Antibody Fv variants against a heavy metal transport/detoxification protein

The target was a heavy metal transport/detoxification protein from Cyanophyceae: MTIQLTIPKLACSSCADAVTTAIKKVDAAATVKADTKTKTVSVETQASETVVKEAIASAGYPSI

The starting Fv, numbered sequentially along each chain, was: VH: EVQLVESGAEVKKPGSSVKVSCKASGDTLRNLDISWVRQAPGQGLEWMGGIIPIYDYTNYAQKFQGRVTITADESTSTAYMELSSLRSEDTAVYYCARVNRVEFDDGRSSDIIDVWGQGTTVTVSS VL: QSALTQPASVSGSLGQSVTISCTGSSSDIGGGGVVSWYQQHPGKAPNLMIYDTNRASGVSNRFSGSKSGNTASLTISGLQAEDEADYYCSSLNFGDEFVFGGGTKLTVL

A model of the two together, with the target as the first chain:
Amino acid sequence: MTIQLTIPKLACSSCADAVTTAIKKVDAAATVKADTKTKTVSVETQASETVVKEAIASAGYPSI
Amino acid sequence: EVQLVESGAEVKKPGSSVKVSCKASGDTLRNLDISWVRQAPGQGLEWMGGIIPIYDYTNYAQKFQGRVTITADESTSTAYMELSSLRSEDTAVYYCARVNRVEFDDGRSSDIIDVWGQGTTVTVSS
Amino acid sequence: QSALTQPASVSGSLGQSVTISCTGSSSDIGGGGVVSWYQQHPGKAPNLMIYDTNRASGVSNRFSGSKSGNTASLTISGLQAEDEADYYCSSLNFGDEFVFGGGTKLTVL
């Protein structure tokens, strides 16, 4: 399952690393691609979109 | 070339509100991420918050949460910052500034503040 | 207190070099963070001089930026009278908030 998210606070590459860490706590096997230019994240995971969004929001990066 | 021109100086009483404008030229306001930064007399720079108009998204510094409102009016190319419940310690110069994203050759990227308005002096006194 | 620490003042003679330091946490500077430097003359808005190690457009090559560990540095060589100003470092912290150092007043002797 591929999840596409827009994360307005994705302002830097270090922010992208924090988002990736938060997702990998939910699914260690997830593939995360973050783009700070477009402020988007693509996640390949078996976790639900709701669980992924909540993990990222709890890390300080709510999606819209 | 992007330019930011702010509204004129204000004198306010404690307890009132101030709304500072920031008129953008050289690009469409929808494409401009705007931050607000203030500087009290003889003091340093303090980030207050910002807006990303394309996402209608605002982010406020914890210190100002609940007192500050940042908006953008695309029809007039003008961003606004409103600060309520003014106190004497809110006396400062208020800057609007453009936030721009930069990529580096090593793959890092970051938002930076790169263009500043001329500043608006707000004086809060009895 | 600022999340970024700068000396309150530095001084140098015409033609000499000075270095202004900016120390933060590993999340602010050390871990791949990007530090920007701003010059502010009295009564004027800040002006971007350096972002990470790059000079902003139109900035003299007398200005350079570097970073080592949790410390970023602004070096100004060949000091000129017009370099007398306040200098601020800045970075993004967690939560996508810009933070500024307390500022350094440069006096040219």

All structures and binding outcomes below were predicted by computer rather than measured.

1. The edit was G to F at light position 33, where the glycine only grazed target S14. The variant far outperformed the starting design in silico and became the baseline. Light F33 lay against target C12 and S14, probably covering surface that glycine left exposed, and light D96 gained a salt bridge to target K9.

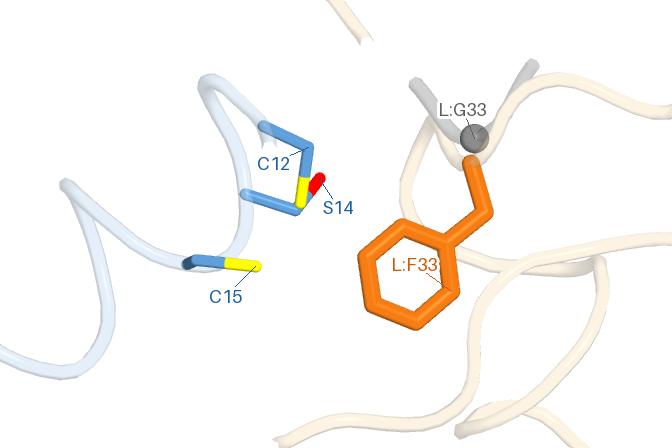
G (gray) to F (orange) at light position 33, with target C12, S14 and C15 in blue. Here and below, any dashes link polar atoms that lie close in one sampled model; some don't hold up in repeat predictions, and the text doesn't count them.

2. Y to M at heavy position 55 was paired with Y to Q at heavy position 57. Heavy Y55 had contacted target T6 and I64 and hydrogen-bonded to the T38 backbone, while heavy Y57 rested on target P8. The predicted effect was strongly negative. No reliable complex emerged, suggesting that one or both rings anchored the binder.

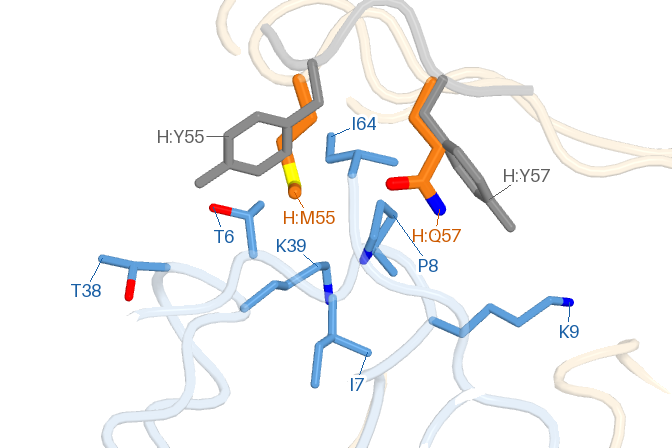
Heavy M55 and Q57 overlaid on the baseline pose, near target T6, P8, T38 and I64.

3. The edits were R to W at heavy position 101 and S to H at heavy position 109. The arginine had touched target T36 and K37, and the serine had hydrogen-bonded to target S13 and T36. This variant outperformed the baseline in silico by a wide margin, and both edits were kept. Tryptophan preserved the arginine's contacts, including a hydrogen bond to target T36, while histidine added packing against target S13 and T36 and a further bond to S13. Removing a positive charge beside target K37 may have helped, although neither edit was tested alone.

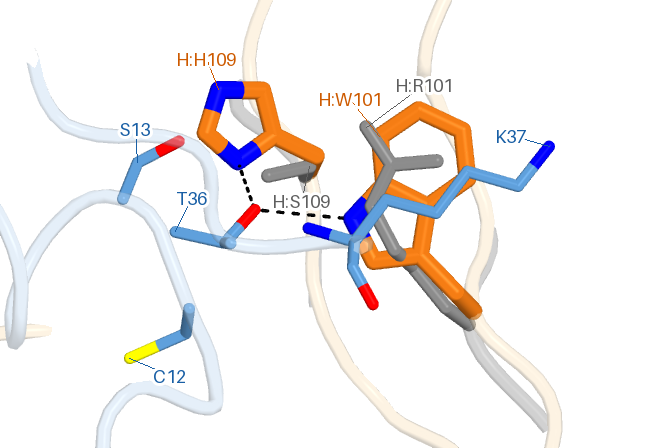
Heavy W101 and H109 with target C12, S13, T36 and K37.

4. S to T at heavy position 110 accompanied D to Y at heavy position 111. The serine had brushed target A11 and C12; the aspartate had held target A11 through packing and a backbone hydrogen bond, and formed a salt bridge with target K39. In silico, the pair greatly underperformed. Threonine stayed peripheral, while tyrosine reached the target T36 and K37 backbone but gave up the salt bridge and the A11 bond, the likelier cause. Light L92 also lost target A11.

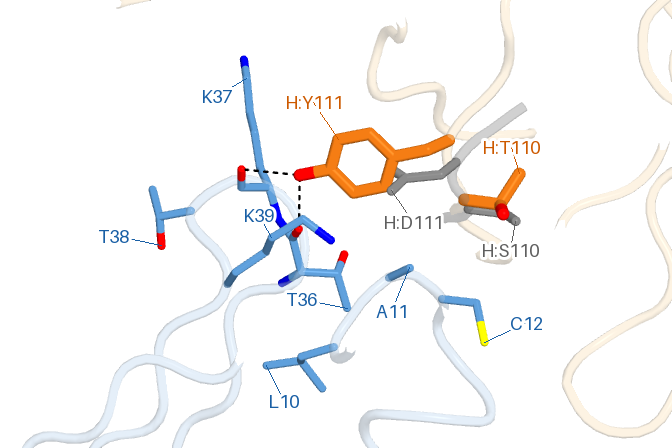
Heavy T110 and Y111 with target A11, C12, T36, K37 and K39.

5. H to S at heavy position 109 was combined with V to Y at light position 34. The histidine had contacted target S13 and T36, and the valine had no stable partner. The predicted effect was positive, making this the baseline. Serine kept the hydrogen bonds with less bulk, and tyrosine made no lasting contact. Heavy I52 left target P8, while heavy R108 gained a salt bridge to target D17. The smaller residue may have let the loop settle, but an indirect contribution from light Y34 remained possible.

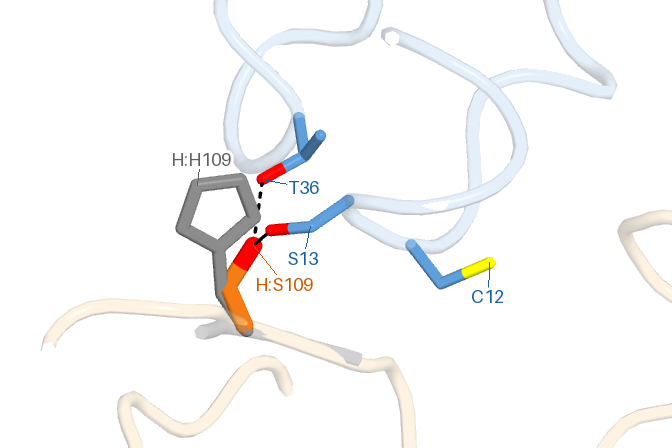
H to S at heavy position 109, with target C12, S13 and T36.

6. The edit was R to G at heavy position 108, whose arginine lay against target S13 and paired with D17. The variant underperformed severely in silico. Glycine held no contact, the binder shifted, and light D96 lost its bridge to target K9, suggesting that the arginine helped fix the orientation.

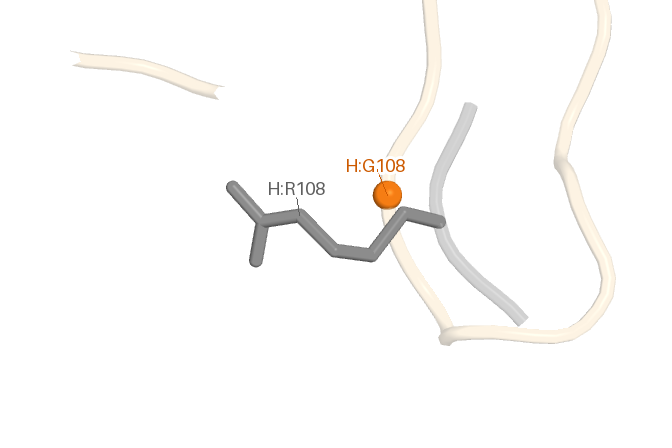
R to G at heavy position 108, with the baseline overlaid on the new pose.

7. N to G at heavy position 100 came with W to H at heavy position 101. Only the tryptophan had consistently touched the target, at T36 and K37. Predicted binding was essentially unchanged, and the baseline stayed. Histidine reproduced the packing and the hydrogen bond to target T36, so a smaller ring apparently sufficed.

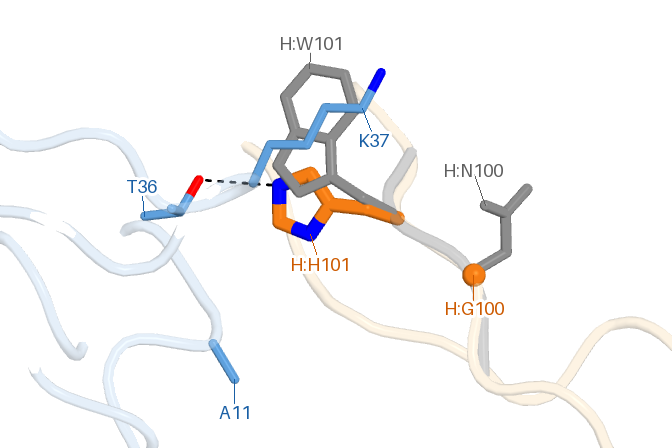
Heavy G100 and H101 with target A11, T36 and K37.

8. G to W at light position 95 replaced a residue that skimmed target K9, A11 and C15. The predicted effect was neutral, and the edit was not kept. Tryptophan only grazed target K9. Heavy R108 and the light G31 and G32 backbones gained hydrogen bonds to target S14, perhaps offsetting the loss of the light D96 salt bridge.

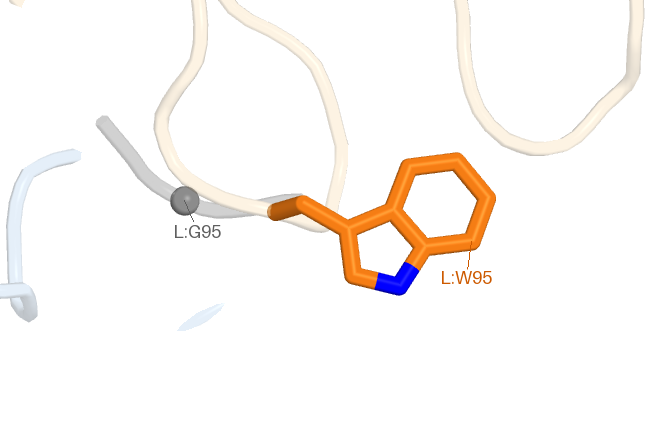
G to W at light position 95, with the baseline overlaid on the new pose.

9. R to Y at heavy position 108 changed the partner of target S13 and D17. A large negative effect was predicted. Tyrosine found no stable contact and the binder moved, so bulk seemed no substitute for a long, positively charged side chain.

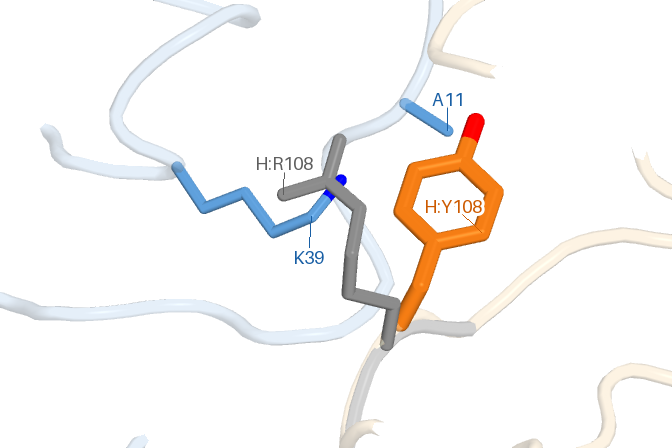
Heavy Y108, with the baseline overlaid on the new pose and target A11 and K39 drawn.

10. The edit was G to Q at light position 31, on the fringe of target S14 and D17. The variant roughly matched the baseline in silico and did not replace it. Glutamine merely brushed target S14, probably too lightly to matter.

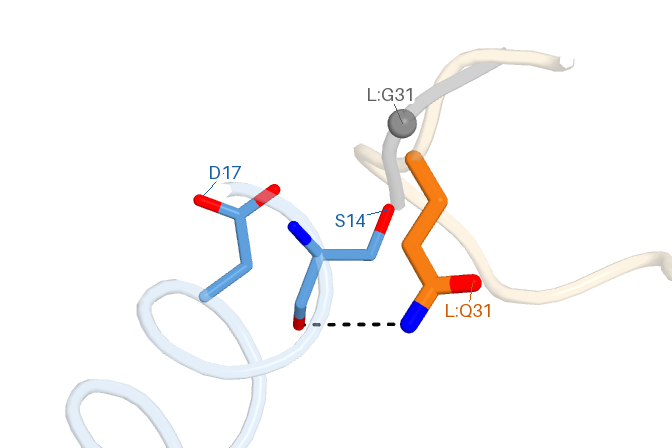
G to Q at light position 31, with target S14 and D17.

11. R to H at heavy position 108 was paired with G to D at light position 95. The arginine had engaged target S13 and D17, and the glycine had skimmed target K9, A11 and C15. This variant underperformed in silico. Histidine still rested on target S13 but did not bridge to D17; the new aspartate only grazed target K9, and light D96 lost its bridge there. Either missing charge pair could have contributed.

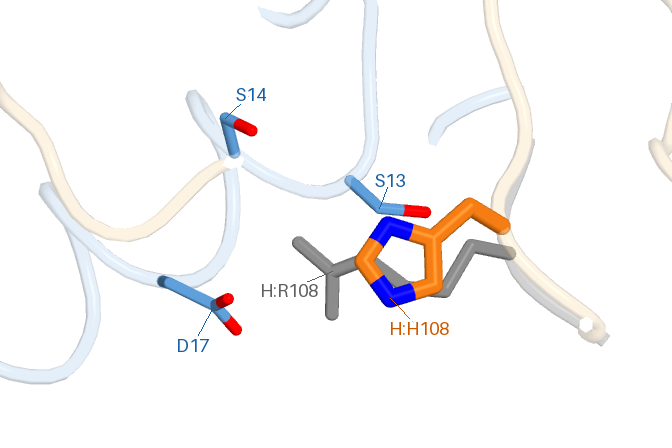
R to H at heavy position 108, with target S13, S14 and D17.

12. The edits were Y to M at heavy position 57, which rested on target P8, and F to E at light position 94, which had no regular partner. The predicted effect was sharply negative, and the binder could not be placed reliably. Loss of ring packing against proline would fit both this result and variant 2, though neither isolated it.

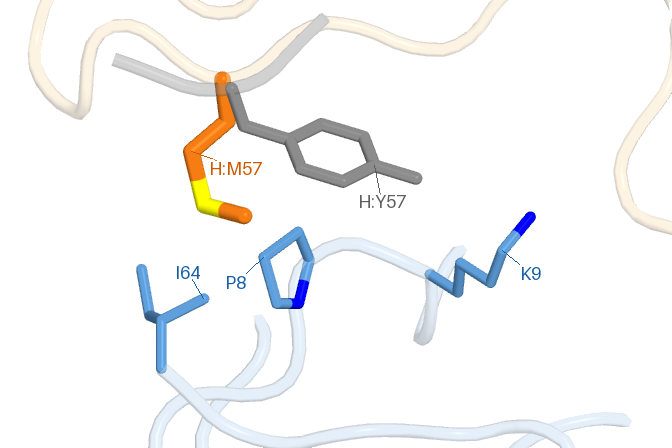
Heavy M57 overlaid on the baseline pose, near target P8, K9 and I64.

13. Y to K at heavy position 55 accompanied W to L at heavy position 101. The tyrosine had contacted target T6, T38 and I64, and the tryptophan target T36 and K37. The variant heavily underperformed in silico, with no dependable pose. Lysine probably suited the tyrosine's partly nonpolar site poorly, and a leucine side chain cannot hydrogen-bond, but the two effects could not be separated.

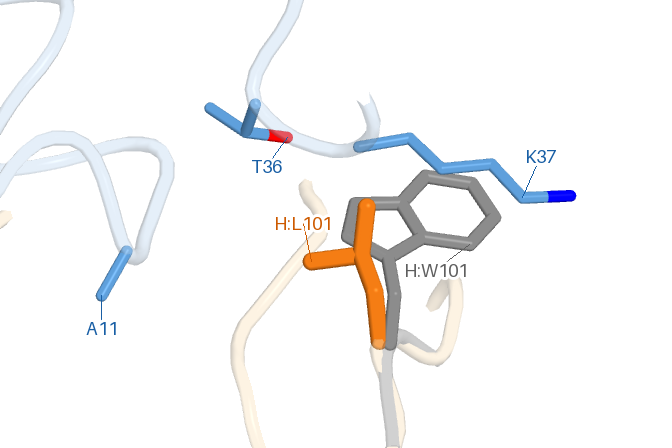
Heavy L101 overlaid on the baseline pose, near target A11, T36 and K37.

14. L to I at heavy position 32, which lacked a stable contact, came with W to H at heavy position 101, beside target T36 and K37. No appreciable change was predicted, and neither edit was kept. Histidine again preserved the contacts, supporting the reading of variant 7, and heavy I52 regained target P8.

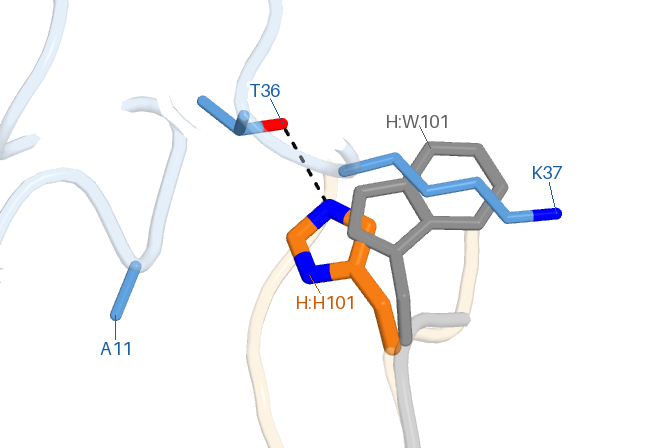
W to H at heavy position 101, with target A11, T36 and K37.

15. D to F at heavy position 111 was combined with G to D at light position 30. Heavy D111 had held target A11 and K39, while the glycine brushed target S14 and D17. The predicted effect was strongly negative. The binder adopted a different pose, with phenylalanine against target T50, V51 and E54 and light D30 unengaged. As in variant 4, losing the charge pair with target K39 was a plausible cause.

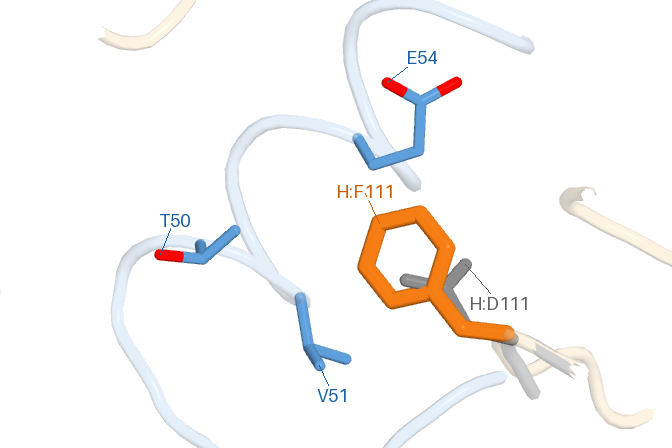
Heavy F111 near target T50, V51 and E54, with the baseline overlaid on the new pose.

16. The edit was G to Y at light position 95, at the edge of target K9, A11 and C15. In silico, the variant was level with the baseline, which was retained. Tyrosine only grazed target K9, and, as in variant 8, new hydrogen bonds to target S14 may have balanced the lost light D96 bridge.

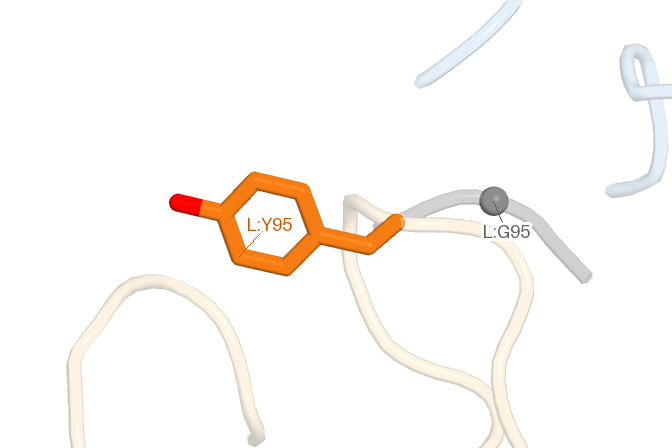
G to Y at light position 95, with the baseline overlaid on the new pose.

17. S to L at heavy position 109 came with D to Y at light position 96. The serine had hydrogen-bonded to target S13 and T36, and the aspartate had paired with target K9. The variant underperformed by a wide margin in silico. Leucine kept only the backbone bonds, and tyrosine traded the salt bridge for packing against target K9 and A11. These polar losses apparently outweighed contacts gained elsewhere with target P8 and S14.

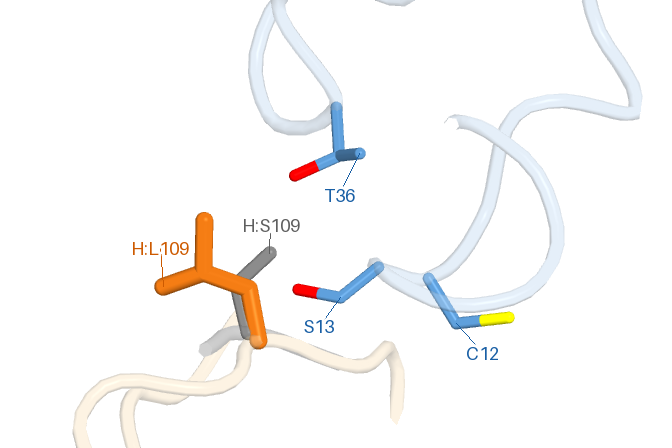
S to L at heavy position 109, with target C12, S13 and T36.

18. S to L at heavy position 109, the partner of target S13 and T36, was made alone. Its predicted effect was large and negative. The backbone bonds persisted and heavy I52 regained target P8, but the side-chain hydrogen bonds vanished, probably leaving a nonpolar group in a polar site. This edit could have accounted for variant 17, leaving the importance of light D96 unresolved.

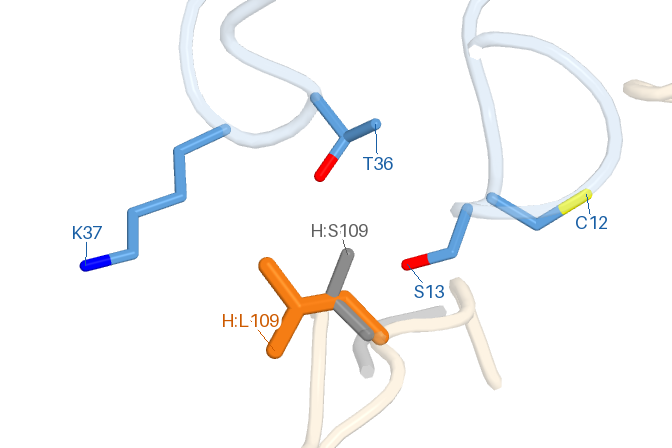
S to L at heavy position 109, with target C12, S13, T36 and K37.

Variant 5 was the best overall. It carried heavy W101, light F33 and light Y34, had a confidently modelled interface, and far outperformed the start in silico. Its sequence was: VH: EVQLVESGAEVKKPGSSVKVSCKASGDTLRNLDISWVRQAPGQGLEWMGGIIPIYDYTNYAQKFQGRVTITADESTSTAYMELSSLRSEDTAVYYCARVNWVEFDDGRSSDIIDVWGQGTTVTVSS VL: QSALTQPASVSGSLGQSVTISCTGSSSDIGGGFYVSWYQQHPGKAPNLMIYDTNRASGVSNRFSGSKSGNTASLTISGLQAEDEADYYCSSLNFGDEFVFGGGTKLTVL

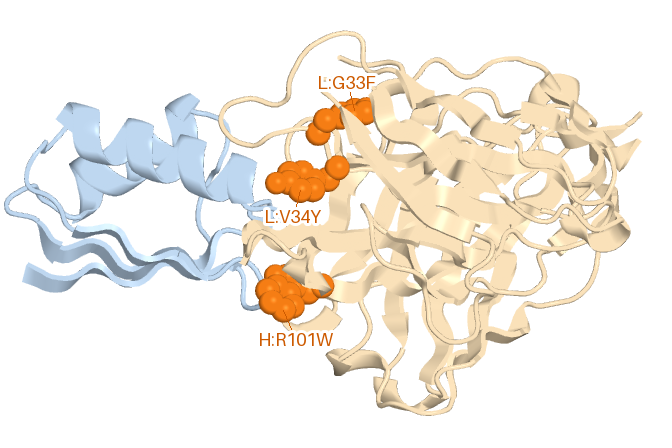
The final complex, with the target pale blue, the binder pale orange and side chains differing from the start as orange spheres.

The predictions favored a polar heavy CDR3 matched to the target's charges: arginine at heavy 108 for target D17, aspartate at heavy 111 for target K39 and A11, and a small hydrogen-bonding serine at heavy 109 for target S13 and T36. Around it they favored rings: tyrosines at heavy 55 and 57 over target T6, I64 and P8, tryptophan or histidine at heavy 101 against target T36 and K37, and phenylalanine at light 33 over target C12 and S14. Single edits supported the preferences at light 33 and heavy 108 and 109, whereas the others rested on paired edits. Light 31 and 95 accepted larger residues without predicted gain. The changes to avoid, by these predictions, were removing the charge at heavy 108 or 111, placing leucine at heavy 109, and exchanging the heavy 55 and 57 tyrosines for flexible side chains.